# Side-chain changes in a nanobody against an MmcQ/YjbR family protein

The target is an MmcQ/YjbR family DNA-binding protein from Bacillota.

Target sequence: MGAPGKSQRERVADYALEVYGTEPEYLWENDPSGVFRHPASKKWYSIVMNVSRERLGLEGPGSVEILNVKCGPLLAGSLLEQKGFLPAYHMSKGNWVSVLLDGTLEDGEIFPLLDLSYENVSPKARRRSKKEDAEER

Starting nanobody, numbered sequentially along the chain: QVQLQESGGGLVQAGGSLRLSCAASGTISSLPFVGWYRQAPGKQREWVAGIFRSGILAYADFVKGRFTISRDNAKNTVFLQMNSLKPEDTAVYYCNRYEPGSYGPGGPWGKGTQVTVSS

This is the structural model for those sequences.
Amino acid sequence: MGAPGKSQRERVADYALEVYGTEPEYLWENDPSGVFRHPASKKWYSIVMNVSRERLGLEGPGSVEILNVKCGPLLAGSLLEQKGFLPAYHMSKGNWVSVLLDGTLEDGEIFPLLDLSYENVSPKARRRSKKEDAEER
Amino acid sequence: QVQLQESGGGLVQAGGSLRLSCAASGTISSLPFVGWYRQAPGKQREWVAGIFRSGILAYADFVKGRFTISRDNAKNTVFLQMNSLKPEDTAVYYCNRYEPGSYGPGGPWGKGTQVTVSS
Repeated sequence: MGAPGKSQRERVADYALEVYGTEPEYLWENDPSGVFRHPASKKWYSIVMNVSRERLGLEGPGSVEILNVKCGPLLAGSLLEQKGFLPAYHMSKGNWVSVLLDGTLEDGEIFPLLDLSYENVSPKARRRSKKEDAEER
Repeated sequence: QVQLQESGGGLVQAGGSLRLSCAASGTISSLPFVGWYRQAPGKQREWVAGIFRSGILAYADFVKGRFTISRDNAKNTVFLQMNSLKPEDTAVYYCNRYEPGSYGPGGPWGKGTQVTVSS
């Protein structure tokens, strides 16, 4: 790596584009929050936000980038015991967790959670064949 | 450059159990994440379960408590215990990992291990 690297937020967006083919949507005036929407289900699989450290219960001045991921209550509870994870900001705290994008976690710890969030909002239709559907009737 | 190899698949009746192994050629505890995936013919590869370096476990919603992932650092192996198997679990199961600085699973996909669940 000879040149300055991208921010972790930028690498998340690059990952989402490369792997899911999606770009963040900016839905609110004067708000840099980026919404990541599943292209088939149209549900949000993640949102990246810039939030004051005070609002997140963190020490020190200024703000930090966070990534909200849907992980369900069991995983959310486990993650909250680890550095780099916070109770979900903006989203349901029962199913979502906020991930610090400040270098506390490696990309290899973050991207699998994004994958899980994406999988969890994927459409469930057409999982069975026509034969299987006929047999159920 | 840790290499992973899957084993433990087989033919089993619905309701049965299998334990899959993902053996590493190096220190598995250094990997940020090791995951199990599966792919049935004509379908996209699915995320099944994973274990983080911290020891935290994650499961896709369809698992619904039937599978348990674990890691034995002394053996450099990750296991997937699959219970209450259903015919729709029939697939080739793969393990893969994320590496630092990687944009996805870091190594090539292995040959996988076939799991076949008969009704």

All structures and outcomes here come from computational prediction, not laboratory measurement.

## 1. Positions 32, 98 and 102

Changing the binder's proline 32 to asparagine, tyrosine 98 to phenylalanine and serine 102 to glycine is predicted to weaken binding greatly. Originally, Pro32 in CDR1 rests on target Gly108, while Tyr98 in CDR3 packs against target Gly108, Phe111 and Pro112 and hydrogen-bonds to Tyr15 and Asp115. The variant cannot be placed reliably, so the cause is unresolved. The starting design remains the template for further changes.

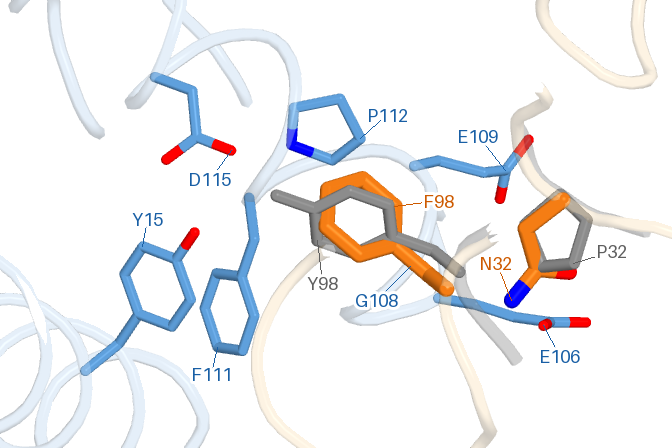
Tyrosine 98 to phenylalanine and proline 32 to asparagine on the template's pose, with old side chains gray, new ones orange and target residues, including Tyr15, Gly108 and Asp115, blue. In every panel, a dashed line is a polar contact in that particular model; the text goes by what most predictions agree on, which may be fewer bonds.

## 2. Positions 53, 98 and 102

With arginine 53 to histidine, tyrosine 98 to asparagine and serine 102 to leucine, predicted affinity falls sharply. His53 in CDR2 loses the salt bridge to target Glu106, and the small Asn98 retains only packing on target Pro112. The binder also shifts, bringing its Asp61 near the like-charged target Glu136. Lost charge pairing and lost aromatic surface probably both contribute.

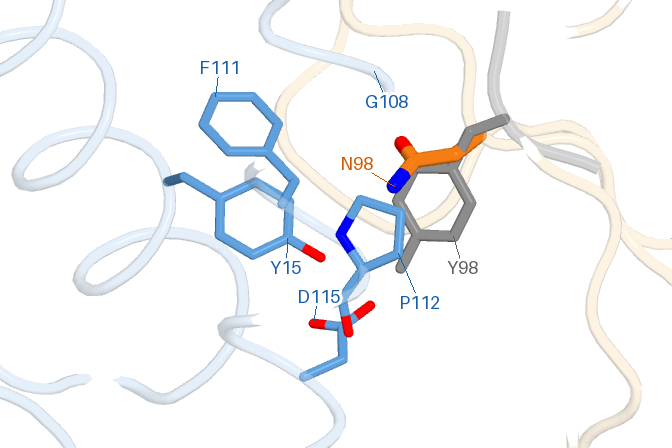
Tyrosine 98 to asparagine, beside target Tyr15, Phe111 and Pro112.

## 3. Positions 54, 57 and 102

A variant combining serine 54 to threonine, leucine 57 to threonine and serine 102 to valine is predicted to bind more tightly and becomes the template. Before and after, these positions only graze target Gln82, Leu75 and Phe111, respectively. The binder's framework Trp47 gains a hydrogen bond to the backbone of target Pro112, which may help, but the changed residues' own contacts do not explain the gain.

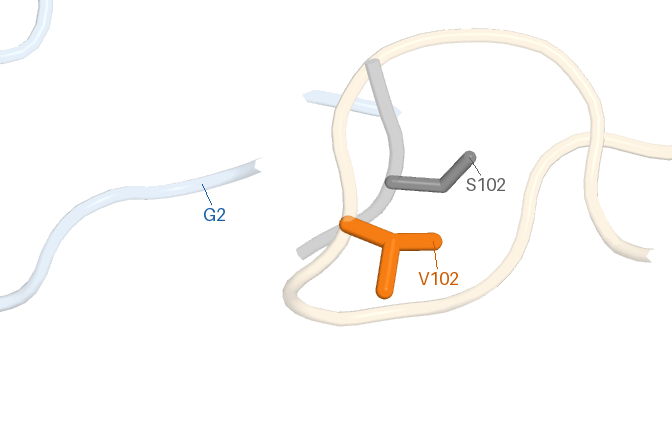
Serine 102 to valine, with target Gly2.

## 4. Positions 32, 57 and 98

Proline 32 to serine, threonine 57 to isoleucine and tyrosine 98 to valine are together computed to be strongly unfavorable. Val98 still reaches target Gly108 but gives up Phe111, Pro112 and Asp115. Binder Ser32 and the Gly101 backbone now hydrogen-bond to target Glu106, which loses its salt bridge with binder Arg53. These new bonds, and binder Pro105 settling on target Tyr15, apparently cannot offset the losses.

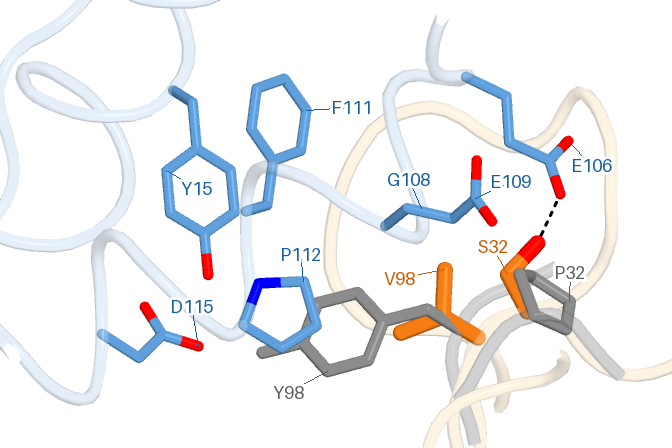
Tyrosine 98 to valine and proline 32 to serine, near target Glu106, Gly108 and Phe111.

## 5. Positions 98, 102 and 103

Predicted affinity is much lower after changing tyrosine 98 to glutamine, valine 102 to leucine and tyrosine 103 to methionine. In the template, both tyrosines lie against target Phe111, and Tyr103 also meets target Tyr15. Flexible chains may cover this aromatic patch less well than rings, although no dependable pose is available to confirm it.

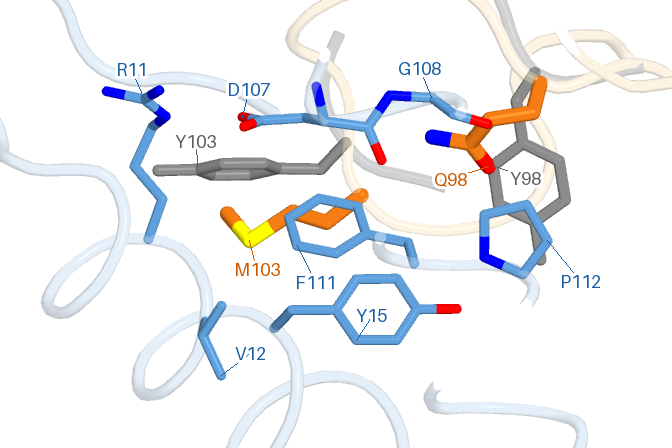
Tyrosine 103 to methionine and tyrosine 98 to glutamine on the template's pose, near target Tyr15 and Phe111.

## 6. Positions 33, 57 and 98

Changing phenylalanine 33 to isoleucine, threonine 57 to isoleucine and tyrosine 98 to phenylalanine is predicted to weaken binding severely. The template's Phe33 and Tyr98 both contact target Pro112, and aromatic faces generally pack well on proline. The changes remove one ring and the hydroxyl that bonds to target Asp115, but the variant's placement is uncertain and neither loss can be singled out.

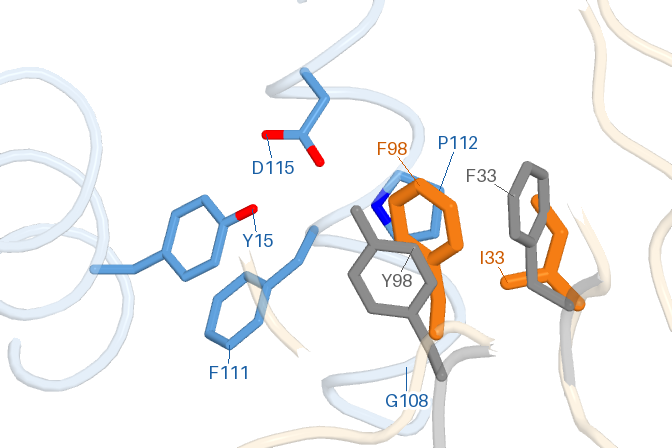
Tyrosine 98 to phenylalanine and phenylalanine 33 to isoleucine on the template's pose, beside target Pro112 and Asp115.

## 7. Positions 30, 32 and 106

Serine 30 to glutamate, proline 32 to glycine and glycine 106 to proline leave predicted affinity essentially unchanged, and the template stays. Glu30 makes no lasting contact, Gly32 trades packing on target Gly108 for a light touch on Glu109, and Pro106 brushes target Tyr15. Elsewhere, binder Trp47 exchanges its hydrogen bond with target Pro112 for one with Glu119, binder Phe33 bonds through its backbone to target Glu109, and binder Thr54 packs against target Gln82. Gains and losses seem to balance.

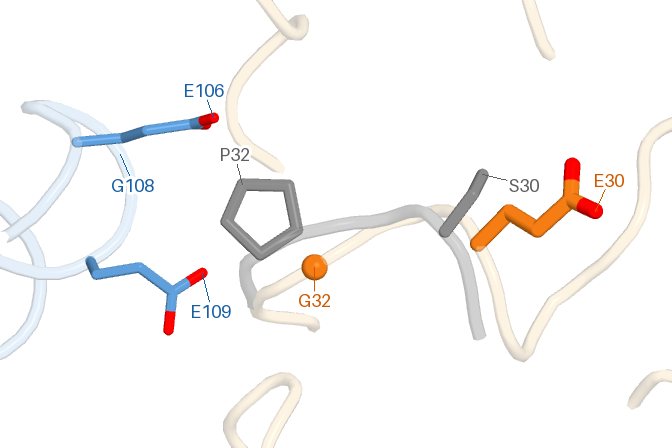
Proline 32 to glycine and serine 30 to glutamate, with target Glu106, Gly108 and Glu109.

## 8. Positions 54, 58 and 104

With threonine 54 to alanine, alanine 58 to methionine and glycine 104 to leucine, the nanobody is predicted to bind far more weakly. Ala58 in CDR2 sits on target Leu75, and Met58 extends to Pro112 and Leu116 as well. However, the binder moves, and its Trp47 loses the bond to target Pro112 and packing on Asp115. The added bulk may displace neighboring contacts.

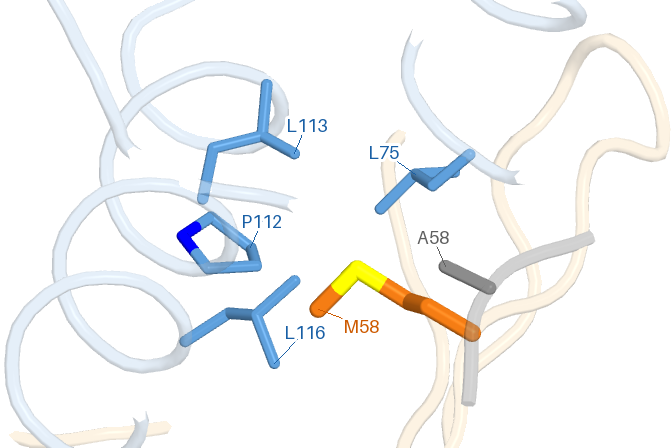
Alanine 58 to methionine, among target Leu75, Pro112, Leu113 and Leu116.

## 9. Positions 54, 57 and 98

On changing threonine 54 to serine, threonine 57 to leucine and tyrosine 98 to tryptophan, predicted affinity rises, and this variant becomes the template. Ser54 and Leu57 restore the starting residues and remain peripheral. Trp98 forgoes the hydrogen bond to target Asp115 but packs against Tyr15 as well as Gly108, Phe111 and Pro112.

The binder also gains contacts from Pro32 to target Glu106, from Glu46 to target Lys124, and from the Trp47 backbone to target Glu119. The broader indole ring plausibly suits the largely nonpolar patch it covers, though its effect is not isolated.

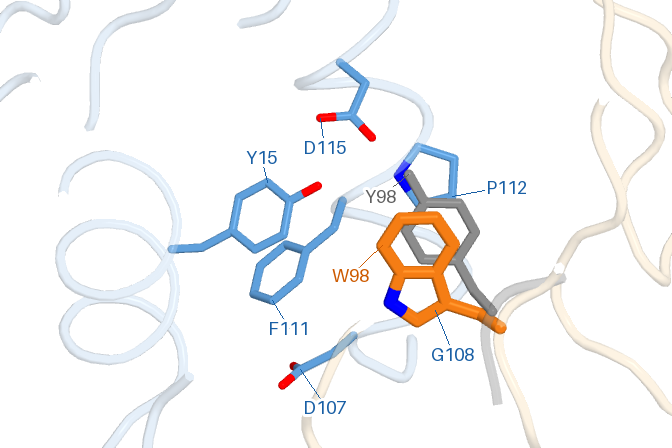
Tyrosine 98 to tryptophan, beside target Tyr15, Gly108, Phe111 and Pro112.

## 10. Positions 32, 98 and 104

The combination of proline 32 to aspartate, tryptophan 98 to phenylalanine and glycine 104 to glutamate is computed to be highly unfavorable. No trustworthy complex emerges. The template's Pro32 lies against target Glu106, so an aspartate there could be repelled, while the smaller ring at position 98 may cover less of target Tyr15 and Phe111.

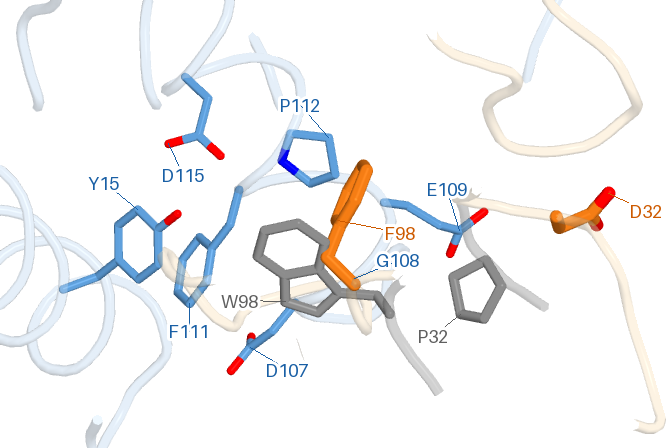
Tryptophan 98 to phenylalanine and proline 32 to aspartate on the template's pose, near target Tyr15, Glu109 and Phe111.

## 11. Positions 32, 57 and 100

After proline 32 to lysine, leucine 57 to phenylalanine and proline 100 to glutamate, predicted affinity falls steeply. The binder adopts a different pose, in which Lys32 loses proline's packing on target Glu106 and Gly108, Glu100 has no stable partner, and Phe57 skims target Glu81. Adding a positive charge beside acidic residues thus does not guarantee a salt bridge.

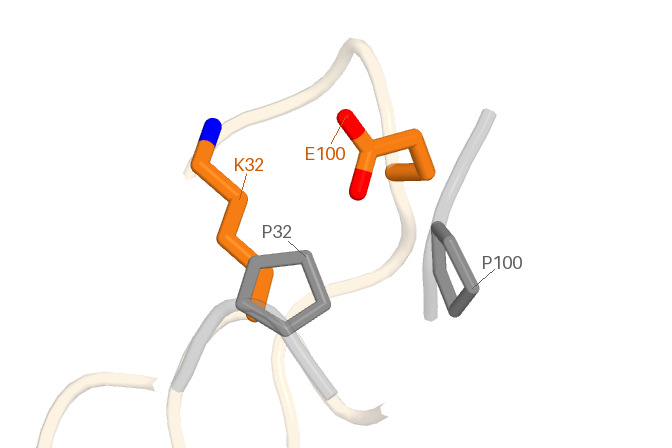
Proline 32 to lysine and proline 100 to glutamate, with the template overlaid on the new pose and no target residue near enough to draw.

## 12. Positions 58, 104 and 105

Alanine 58 to methionine, glycine 104 to threonine and proline 105 to valine are predicted to weaken binding substantially. Of the original residues, only Ala58 steadily touches the target, at Leu75, and the variant has no reliable pose. Crowding by methionine would agree with variant 8, but both variants also replace Gly104, which could alter the shape of CDR3.

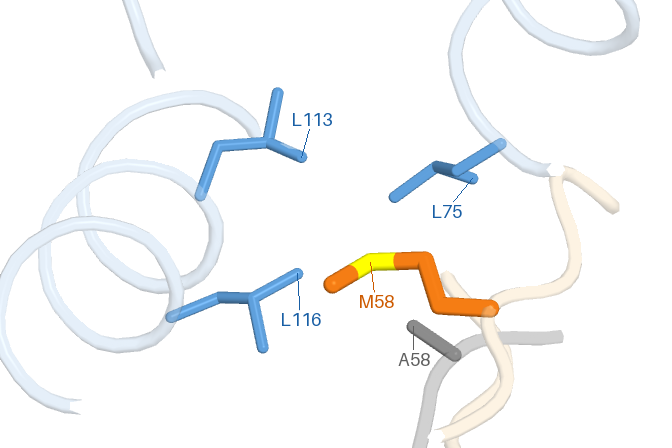
Alanine 58 to methionine, with target Leu75, Leu113 and Leu116.

## 13. Positions 33, 53 and 103

A variant carrying phenylalanine 33 to leucine, arginine 53 to phenylalanine and tyrosine 103 to histidine is predicted to bind much more weakly. In the template, Phe33 meets target Pro112, Tyr103 lies against target Arg11, and Arg53 forms salt bridges with target Glu106 and Glu109. The new contacts are uncertain, but phenylalanine cannot pair with these charges, which is one likely cost.

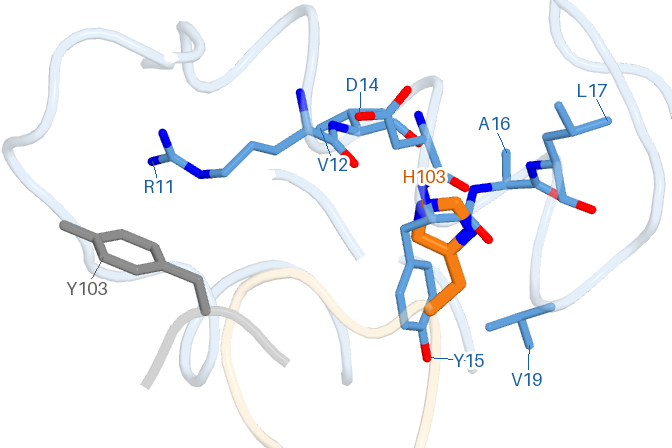
Tyrosine 103 to histidine on the template's pose, near target Arg11, Asp14 and Tyr15.

## 14. Positions 52, 53 and 103

With phenylalanine 52 to tyrosine, arginine 53 to tyrosine and tyrosine 103 to isoleucine, predicted affinity is far lower. The template's Phe52 nestles against target Glu109, Pro112 and Leu113, where a hydroxyl may be hard to accommodate. The binder also loses Arg53's charge and Tyr103's ring. Without a credible pose, these explanations remain tentative.

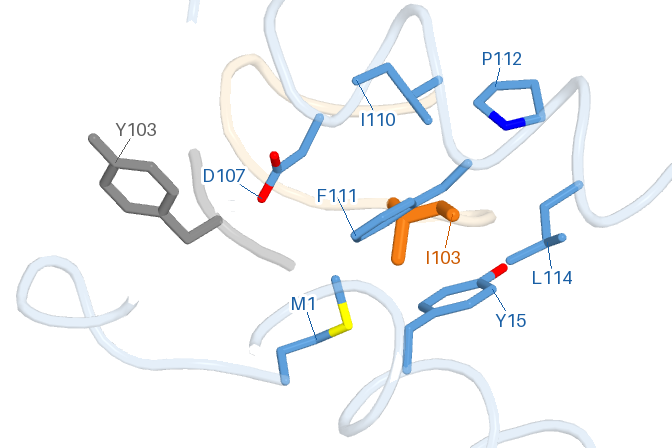
Tyrosine 103 to isoleucine on the template's pose, near target Tyr15, Asp107 and Phe111.

## 15. Positions 31, 98 and 102

Changing leucine 31 to isoleucine, tryptophan 98 to tyrosine and valine 102 to serine is computed to be very unfavorable. Positions 31 and 102 hold no steady contact in either design. Tyr98 packs against the same target residues as tryptophan and adds hydrogen bonds to Tyr15 and Asp115. Yet binder Pro32, Glu46 and Trp47 lose interactions with target Glu106, Lys124 and Pro112, respectively, suggesting that Trp98, perhaps with Val102, helps seat the wider interface.

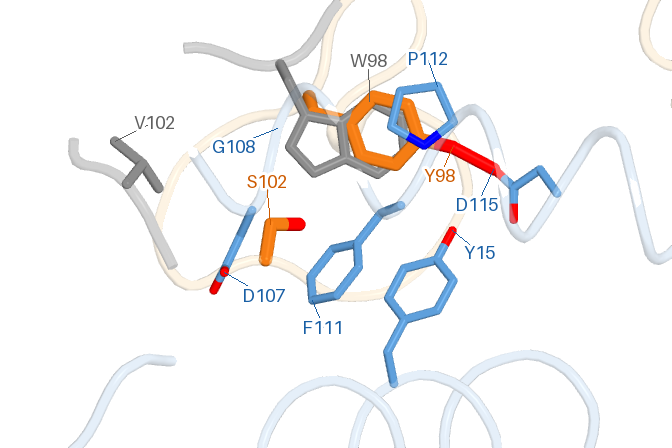
Tryptophan 98 to tyrosine and valine 102 to serine, with target Tyr15, Phe111 and Asp115.

## What the predictions favor

Variant 9 is the best design, with far higher predicted affinity than the start. It differs only by tyrosine 98 to tryptophan and serine 102 to valine.

Final sequence: QVQLQESGGGLVQAGGSLRLSCAASGTISSLPFVGWYRQAPGKQREWVAGIFRSGILAYADFVKGRFTISRDNAKNTVFLQMNSLKPEDTAVYYCNRWEPGVYGPGGPWGKGTQVTVSS

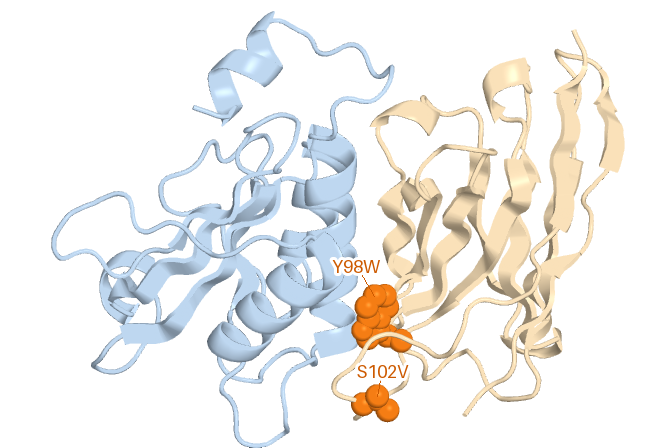
The final complex, with the target pale blue, the binder pale orange and the changed side chains, Trp98 and Val102, as orange spheres.

The predictions favor aromatic side chains around the target helix bearing Pro112. Binder Trp98 spans target Tyr15, Gly108, Phe111 and Pro112, binder Phe33 and Phe52 meet the same proline, and framework Trp47 covers target Asp115, Leu116 and Glu119. They also favor a positive Arg53 facing target Glu106 and Glu109, an aliphatic Ile56 against target Leu79, a small Ala58 against target Leu75, and a ring such as Tyr103 near target Arg11. Val102 accompanies both gains without an evident contact role.

Changes to avoid, on these predictions, include shrinking binder position 98, removing the charge at 53, placing a charge at 32 and adding bulk at 58 or 104. Each occurs only alongside other changes, so its individual cost is inferred.